Interviewer: The target is a bacterial nitrogenase-associated protein: MEVIIYVKPECKNNKKQVEMLQSKNHSVTEKNIFEEEWTKEKLRPFFQNQPLEKWHNPYAPRVKSGEISPKNWDEDQVLAEMIQDNYLIRRPLLQAGDRQDCGFDSDLALELMASADVDEVLVCHQAGKVCD

The starting design is a 66-residue minibinder: SMSLEEIIKDFEEDMEWDDLMEQLDEKLSDEDFDRVFKIFVEALIKNDPGAKERMLALLREIAARQ

Modelled complex:
């Protein structure tokens, strides 16, 4: 299926994420998260399925330094700050059809990695797992 | 920036898998990152309770080589 992924250029992790999605027969379009014209309306759908504390990147430079402390921000402030400093956006952002999510550990990412083979992967875990 | 040893300590303690992968990006060779990524995917899909210990062992091996 068609997948749009917003990534940091030259990131090895994001490159492997794209390769993984392509290996599952998805058509992947990469977008540079730092070059998008973000608005609150464009950002918000990527985060609505996540608790607020998971919206920002805790390892963004200004967060790591202690210059800012996003944990007390409301939704509107988190989105406004992400527009001003795109390092605050948790990566990757994913869109597939009318679904949007953030993080490669998201429900959307897990479904895309499983493709139509989610039951086959689960069956392999249950029926064919190595007994110790 | 965090050293590989600091990353390993934080991951052992409470760093999430997705954050681990972001922190490792510039710390590893392409070959080592590929090995690490495979364990990461196994942890996500297979929900394997041993994946964290295998990751820590691999990262400690890599750190000892550098």
């Amino acid at each position: 299926m068609e997948v749009i992924i917003y990534v940091k250029p030259e990131c090895k992790n994001n490159k492997k994420q794209v390769e993984m999605l392509q290996s599952k027969n998805h058509s992947v379009t990469e977008k540079n998260i730092f070059e998008e014209e973000w608005t609150k309306e464009k950002l918000r759908p990527f985060f609505q399925n996540q608790p607020l504390e998971k919206w920002h990147n805790p390892y963004a430079p200004r967060v790591k330094s202690g210059e800012i402390s996003p944990k007390n921000w409301d939704e509107d402030q988190v989105l406004a700050e992400m527009i001003q400093d795109n390092y605050l956006i948790r990566r990757p952002l994913l869109q597939a059809g009318d679904r949007q999510d953030c993080g490669f550990d998201s429900d959307l990412a897990l479904e895309l990695m499983a493709s139509a083979d989610v039951d086959e992967v689960l069956v392999c875990h249950q029926a064919g797992k190595v007994c110790d | 920036s965090m050293s590989l040893e600091e990353i390993i300590k934080d991951f052992e303690e409470d760093m999430e898998w997705d954050d681990l992968m972001e922190q490792l990006d510039e710390k590893l060779s392409d070959e080592d990152f590929d090995r690490v990524f495979k364990i990461f995917v196994e942890a996500l899909i297979k929900n394997d309770p041993g994946a964290k210990e295998r990751m820590l062992a691999l990262l400690r091996e890599i750190a000892a080589r550098q």

How does it sit?

Designer: All structures and binding effects here are computed predictions, not experimental results. On the binder's second helix, Asp19 and Glu22 form salt bridges with target Arg90 and Arg91, while Asp18 and Asp25 hydrogen-bond to the target backbone. Its third helix lays Phe33, Phe37 and Val41 along the target helix running through Lys12, Lys16 and Met20.

Interviewer: What do the binder substitutions Asp18Asn, Glu22Asp and Asp30Glu do?

Designer: Together they are predicted to be beneficial, making this candidate the incumbent, the design to build on. Asn18 keeps the hydrogen bond to target Phe104's backbone, adds one to Arg91's, and removes a negative charge beside target Asp105, plausibly easing repulsion. Asp22 still pairs with target Arg91 and also bonds to Asn13, although Glu30 gives up a salt bridge to target Lys12.

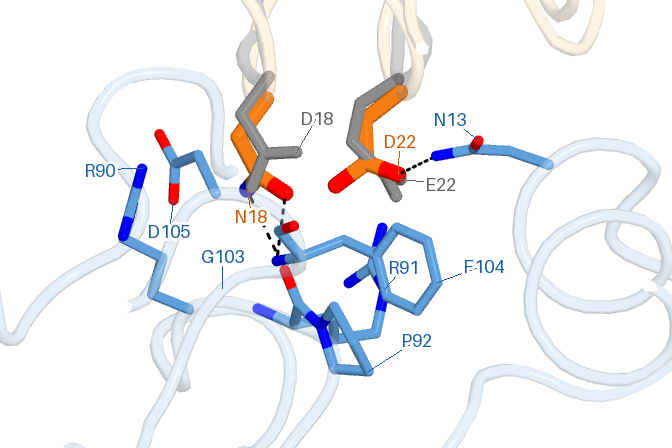
Asp18Asn and Glu22Asp, old side chains gray and new orange, with target Asn13, Arg91, Phe104 and Asp105 in blue. Here and below, any dashes link polar atoms that lie close in one sampled model; the discussion ignores those that don't recur across predictions.

Interviewer: And Glu30Thr, Phe37Tyr and Ile45Glu?

Designer: That candidate is predicted to be strongly deleterious. Tyr37 loses phenylalanine's contact with target Gln17, and Glu45 only grazes target Met113, where isoleucine packs. Added polarity may suit this greasy surface poorly.

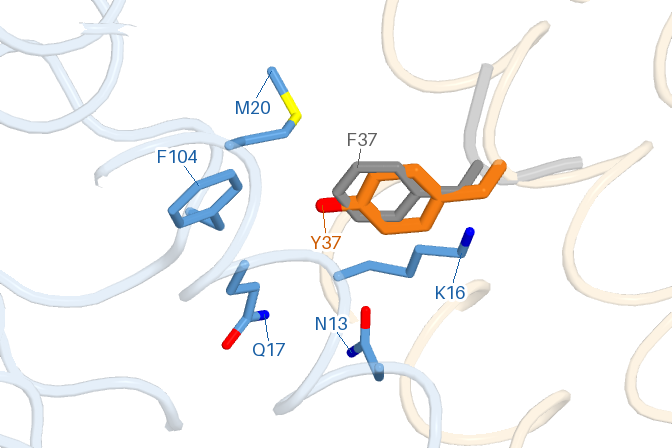
Phe37Tyr with target Lys16, Gln17 and Met20.

Interviewer: What about Glu12Pro, Asn18Asp and Asp25Glu?

Designer: The predicted effect is strongly deleterious. Asp18 gains a salt bridge to target Arg90 but loses the Arg91 backbone bond and puts charge back beside Asp105. The longer Glu25 misses target Asn13's backbone, and Pro12 may disturb the binder's first helix.

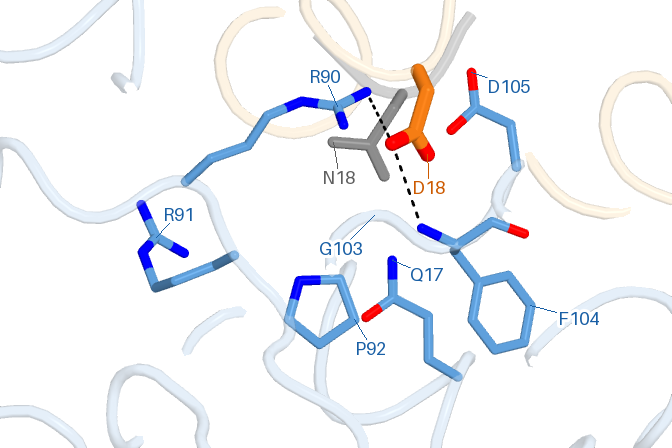
Asn18Asp with target Arg90, Arg91 and Asp105.

Interviewer: How do Glu16Asp, Phe37Lys, Ile45Ser and Lys46Gly fare?

Designer: They are predicted to be highly deleterious. Asp16 preserves the incumbent's salt bridges to target Lys54 and Arg90, so suspicion falls elsewhere: Lys37 brings positive charge near target Lys16, and little Ser45 lets go of target Met113.

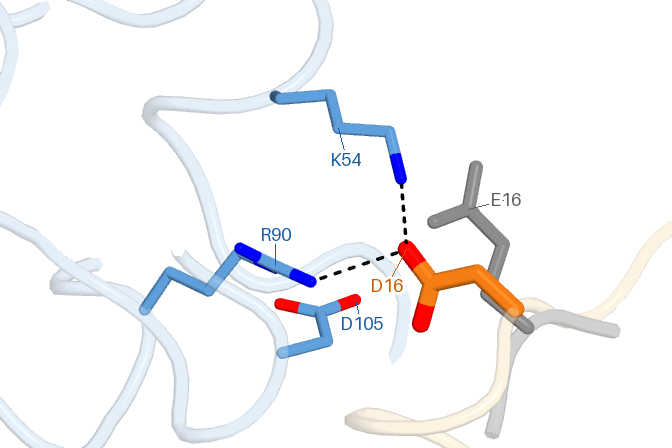
Glu16Asp with target Lys54, Arg90 and Asp105.

Interviewer: And Glu16Lys, Asp22Leu, Leu28Phe and Ile45Val?

Designer: Strongly deleterious, by prediction. Lys16 trades both salt bridges for a like charge near target Lys54, and Leu22 touches target Arg91 without pairing with its charge. Val45 still meets target Met113, so the lost ion pairs seem the likelier cause.

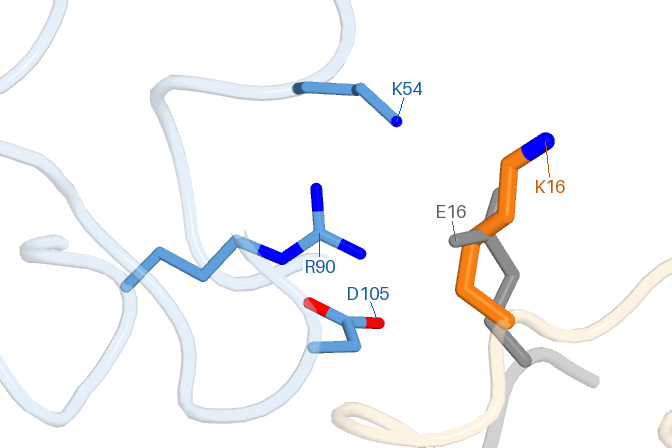
Glu16Lys with target Lys54 and Arg90.

Interviewer: What comes of Met21Arg, Glu26Ala and Phe37Leu?

Designer: A large deleterious effect is predicted. Arg21 adds hydrogen bonds to target Asn14 and Gln17, but Ala26 cannot pair with target Lys8, and Leu37 leaves target Gln17. Binder Asp19 and Asp25 also lose bonds to target Arg90 and Lys12, perhaps outweighing the gains.

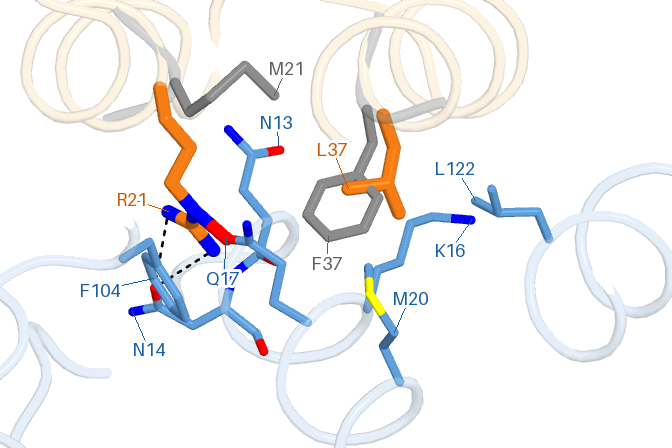
Phe37Leu and Met21Arg with target Asn14, Gln17 and Met20, the old binder overlaid on the new pose.

Interviewer: What about Met15Val, Glu16Trp and Leu28Glu?

Designer: This set is predicted to be deleterious. Val15 maintains contact with target Tyr59. Trp16 rests against target Glu53 and Lys54, apparently a poor exchange for glutamate's salt bridges.

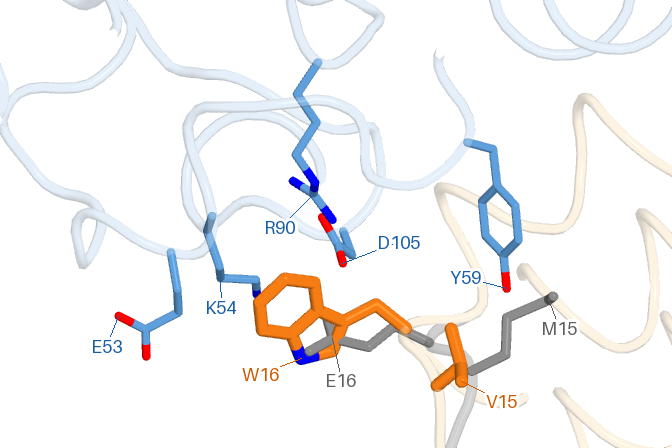
Glu16Trp and Met15Val with target Glu53, Lys54 and Tyr59.

Interviewer: And Asn18Gln, Glu26Asp and Phe37Pro?

Designer: They are predicted to be severely deleterious. The binder cannot be placed reliably, so contacts offer no explanation. Proline, lacking a backbone hydrogen-bond donor, could disrupt the third helix.

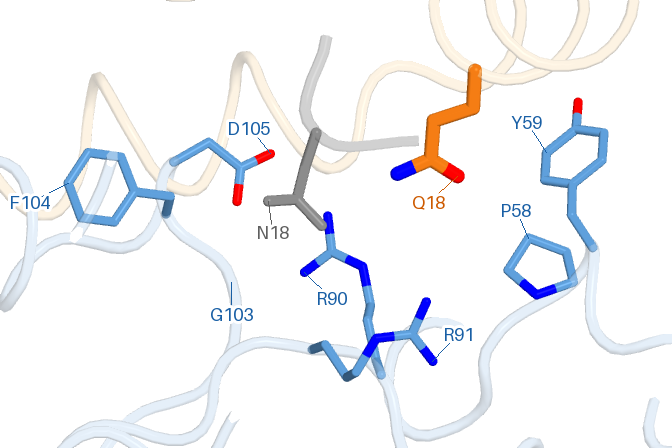
Asn18Gln overlaid on the earlier pose, with target Arg91, Phe104 and Asp105.

Interviewer: How about Leu44Val, Ile45Val and Lys46Asp?

Designer: This candidate is predicted to be beneficial and becomes the incumbent. Val44 meets target Leu110 instead of Asp105, plausibly a better partner for a hydrocarbon side chain. Val45 stays against target Met113, and position 46 has no lasting contact before or after.

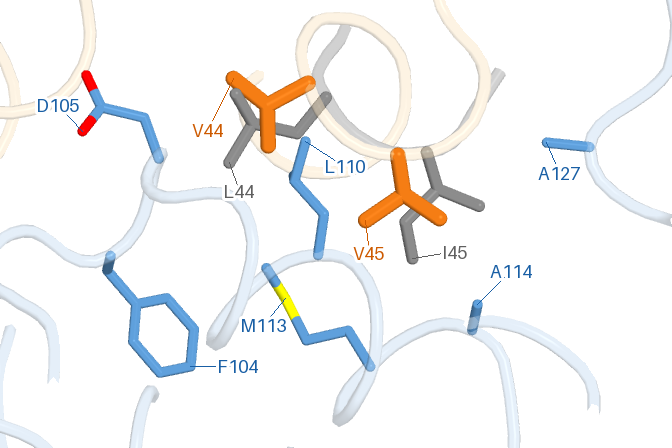
Leu44Val and Ile45Val with target Asp105, Leu110 and Met113.

Interviewer: What do Asn18Leu, Asp19Gln and Phe40Leu do?

Designer: The prediction is strongly deleterious. Leu18's side chain cannot hydrogen-bond to the target backbone, Gln19 forfeits the salt bridge to target Arg90, and Leu40 no longer reaches target Phe104. Any of these losses could matter.

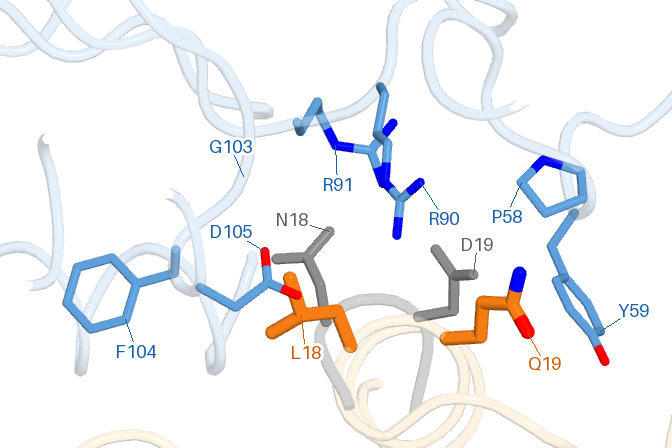
Asn18Leu and Asp19Gln with target Arg90, Arg91 and Phe104.

Interviewer: And Glu13Gln, Glu16Asp, Lys27His and Phe33Met?

Designer: These are predicted to be beneficial, and all pass into the incumbent. The contacts hardly explain why. Asp16 keeps the same salt bridges, Met33 covers target Lys12, Asn13 and Lys16 as phenylalanine does, and the other two have no steady partner. Binder Phe37 does gain contact with target Phe104.

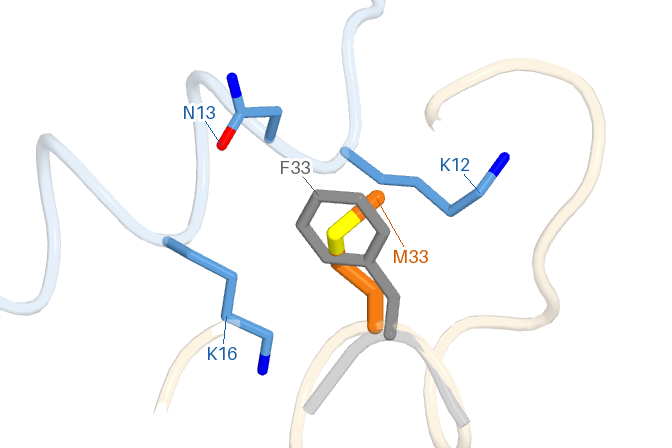
Phe33Met with target Lys12, Asn13 and Lys16.

Interviewer: What about Asn18Asp, Glu30Asp and Val41Ile?

Designer: The combination is predicted to be deleterious. Ile41 extends to target Met113 and Asp30 rests on target Lys12, but Asp18 again lacks the bond to target Arg91's backbone and sits near acidic Asp105. That strengthens the case for a neutral amide here.

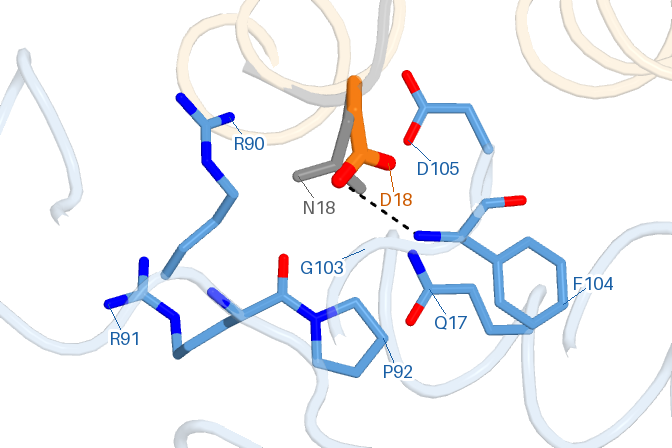
Asn18Asp with target Arg91, Phe104 and Asp105.

Interviewer: How do Asp16Trp, Asp22Lys and Val45Tyr fare?

Designer: They are predicted to be strongly deleterious. Trp16 loses the salt bridges to target Lys54 and Arg90, and Lys22 replaces target Arg91's acidic partner with a base. Tyr45 spreads across the target's hydrophobic patch, but binder Val44 loses target Leu110.

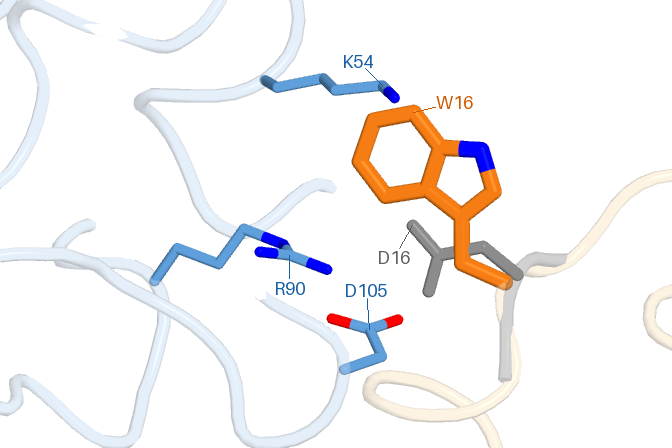
Asp16Trp with target Lys54 and Arg90.

Interviewer: And Asp19Thr, Asp25Ser and Glu30Ser?

Designer: This candidate is predicted to be roughly neutral, so the incumbent stays. Ser25 preserves the hydrogen bonds to the backbone of target Lys12 and Asn13, suggesting that charge is dispensable there. Thr19 drops the salt bridge to target Arg90, perhaps offset by gains such as Ser30's hydrogen bond to target Lys16.

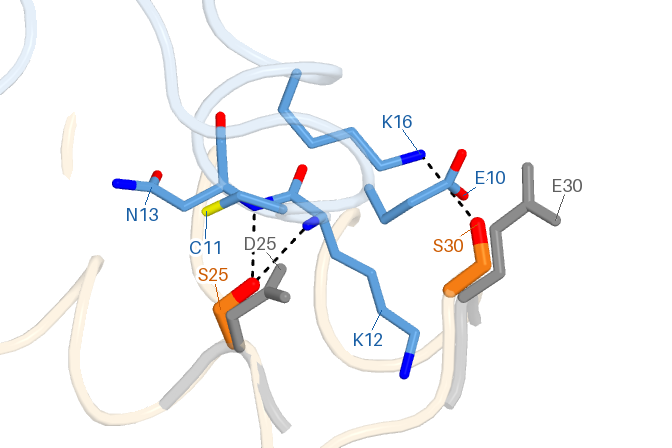
Asp25Ser and Glu30Ser with target Lys12, Asn13 and Lys16.

Interviewer: What comes of Asn18Trp, Asp22Tyr and Val44Leu?

Designer: A deleterious effect is predicted. Trp18 reaches target Pro58 and Tyr59 but loses the Phe104 backbone bond. Tyr22 leaves target Arg91 for Asn57 and Tyr59. Aromatic bulk seems not to replace these specific polar pairings.

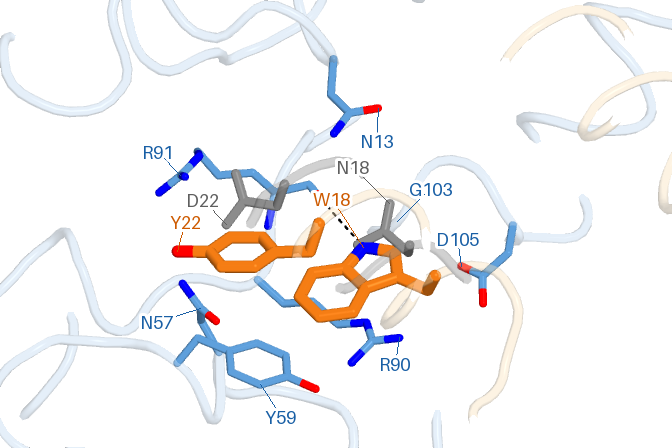
Asn18Trp and Asp22Tyr with target Asn57, Tyr59 and Arg91.

Interviewer: How about Asp10Trp, Asp25Met and Asp34Tyr?

Designer: Those are predicted to be highly deleterious. Met25 touches target Cys11 but makes none of the backbone bonds that aspartate and serine share. Tyr34 loses the salt bridge to target Lys16, and Trp10 finds no stable partner.

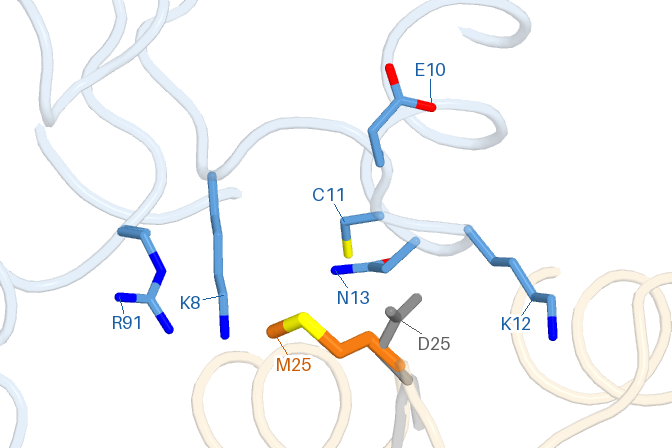
Asp25Met with target Cys11, Lys12 and Asn13.

Interviewer: And Ser29Ala, Met33Phe and Phe40Leu?

Designer: This candidate is predicted to be deleterious. Phe33 contacts the same residues as methionine, and Ala29 loses only a glancing touch on target Lys12. The clearest loss is at Leu40, which merely brushes target Phe104, suggesting that the aromatic ring matters.

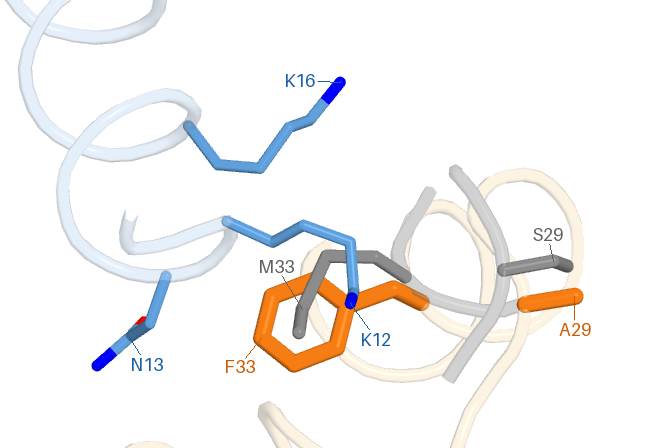
Met33Phe and Ser29Ala with target Lys12, Asn13 and Lys16.

Interviewer: Which design comes out best?

Designer: The incumbent, predicted to be far better than the start, carries Glu13Gln, Glu16Asp, Asp18Asn, Glu22Asp, Lys27His, Asp30Glu, Phe33Met, Leu44Val, Ile45Val and Lys46Asp.

Its sequence is: SMSLEEIIKDFEQDMDWNDLMDQLDEHLSEEDMDRVFKIFVEAVVDNDPGAKERMLALLREIAARQ

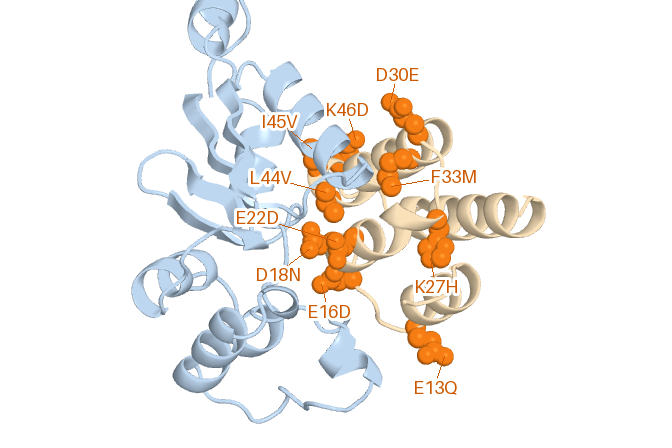
The final complex, target pale blue and binder pale orange, with side chains that differ from the start as orange spheres.

Interviewer: What does this target want from a binder?

Designer: The substitutions come in groups, so individual preferences are inferences. The predictions favor acids at binder positions 16, 22 and 34, facing target Lys54, Arg90, Arg91 and Lys16. To hydrogen-bond with the target backbone, they favor asparagine at binder position 18 and a short polar side chain, aspartate or serine, at 25.

On the binder's third helix, they favor methionine at 33, phenylalanines at 37 and 40 against target Phe104, and valines at 41, 44 and 45 against target Met20, Leu110 and Met113. They disfavor an acid at binder position 18, bases or bulky hydrophobic residues replacing the salt-bridging acids, polar residues at 37 or 45, leucine at 40, and proline within the helices.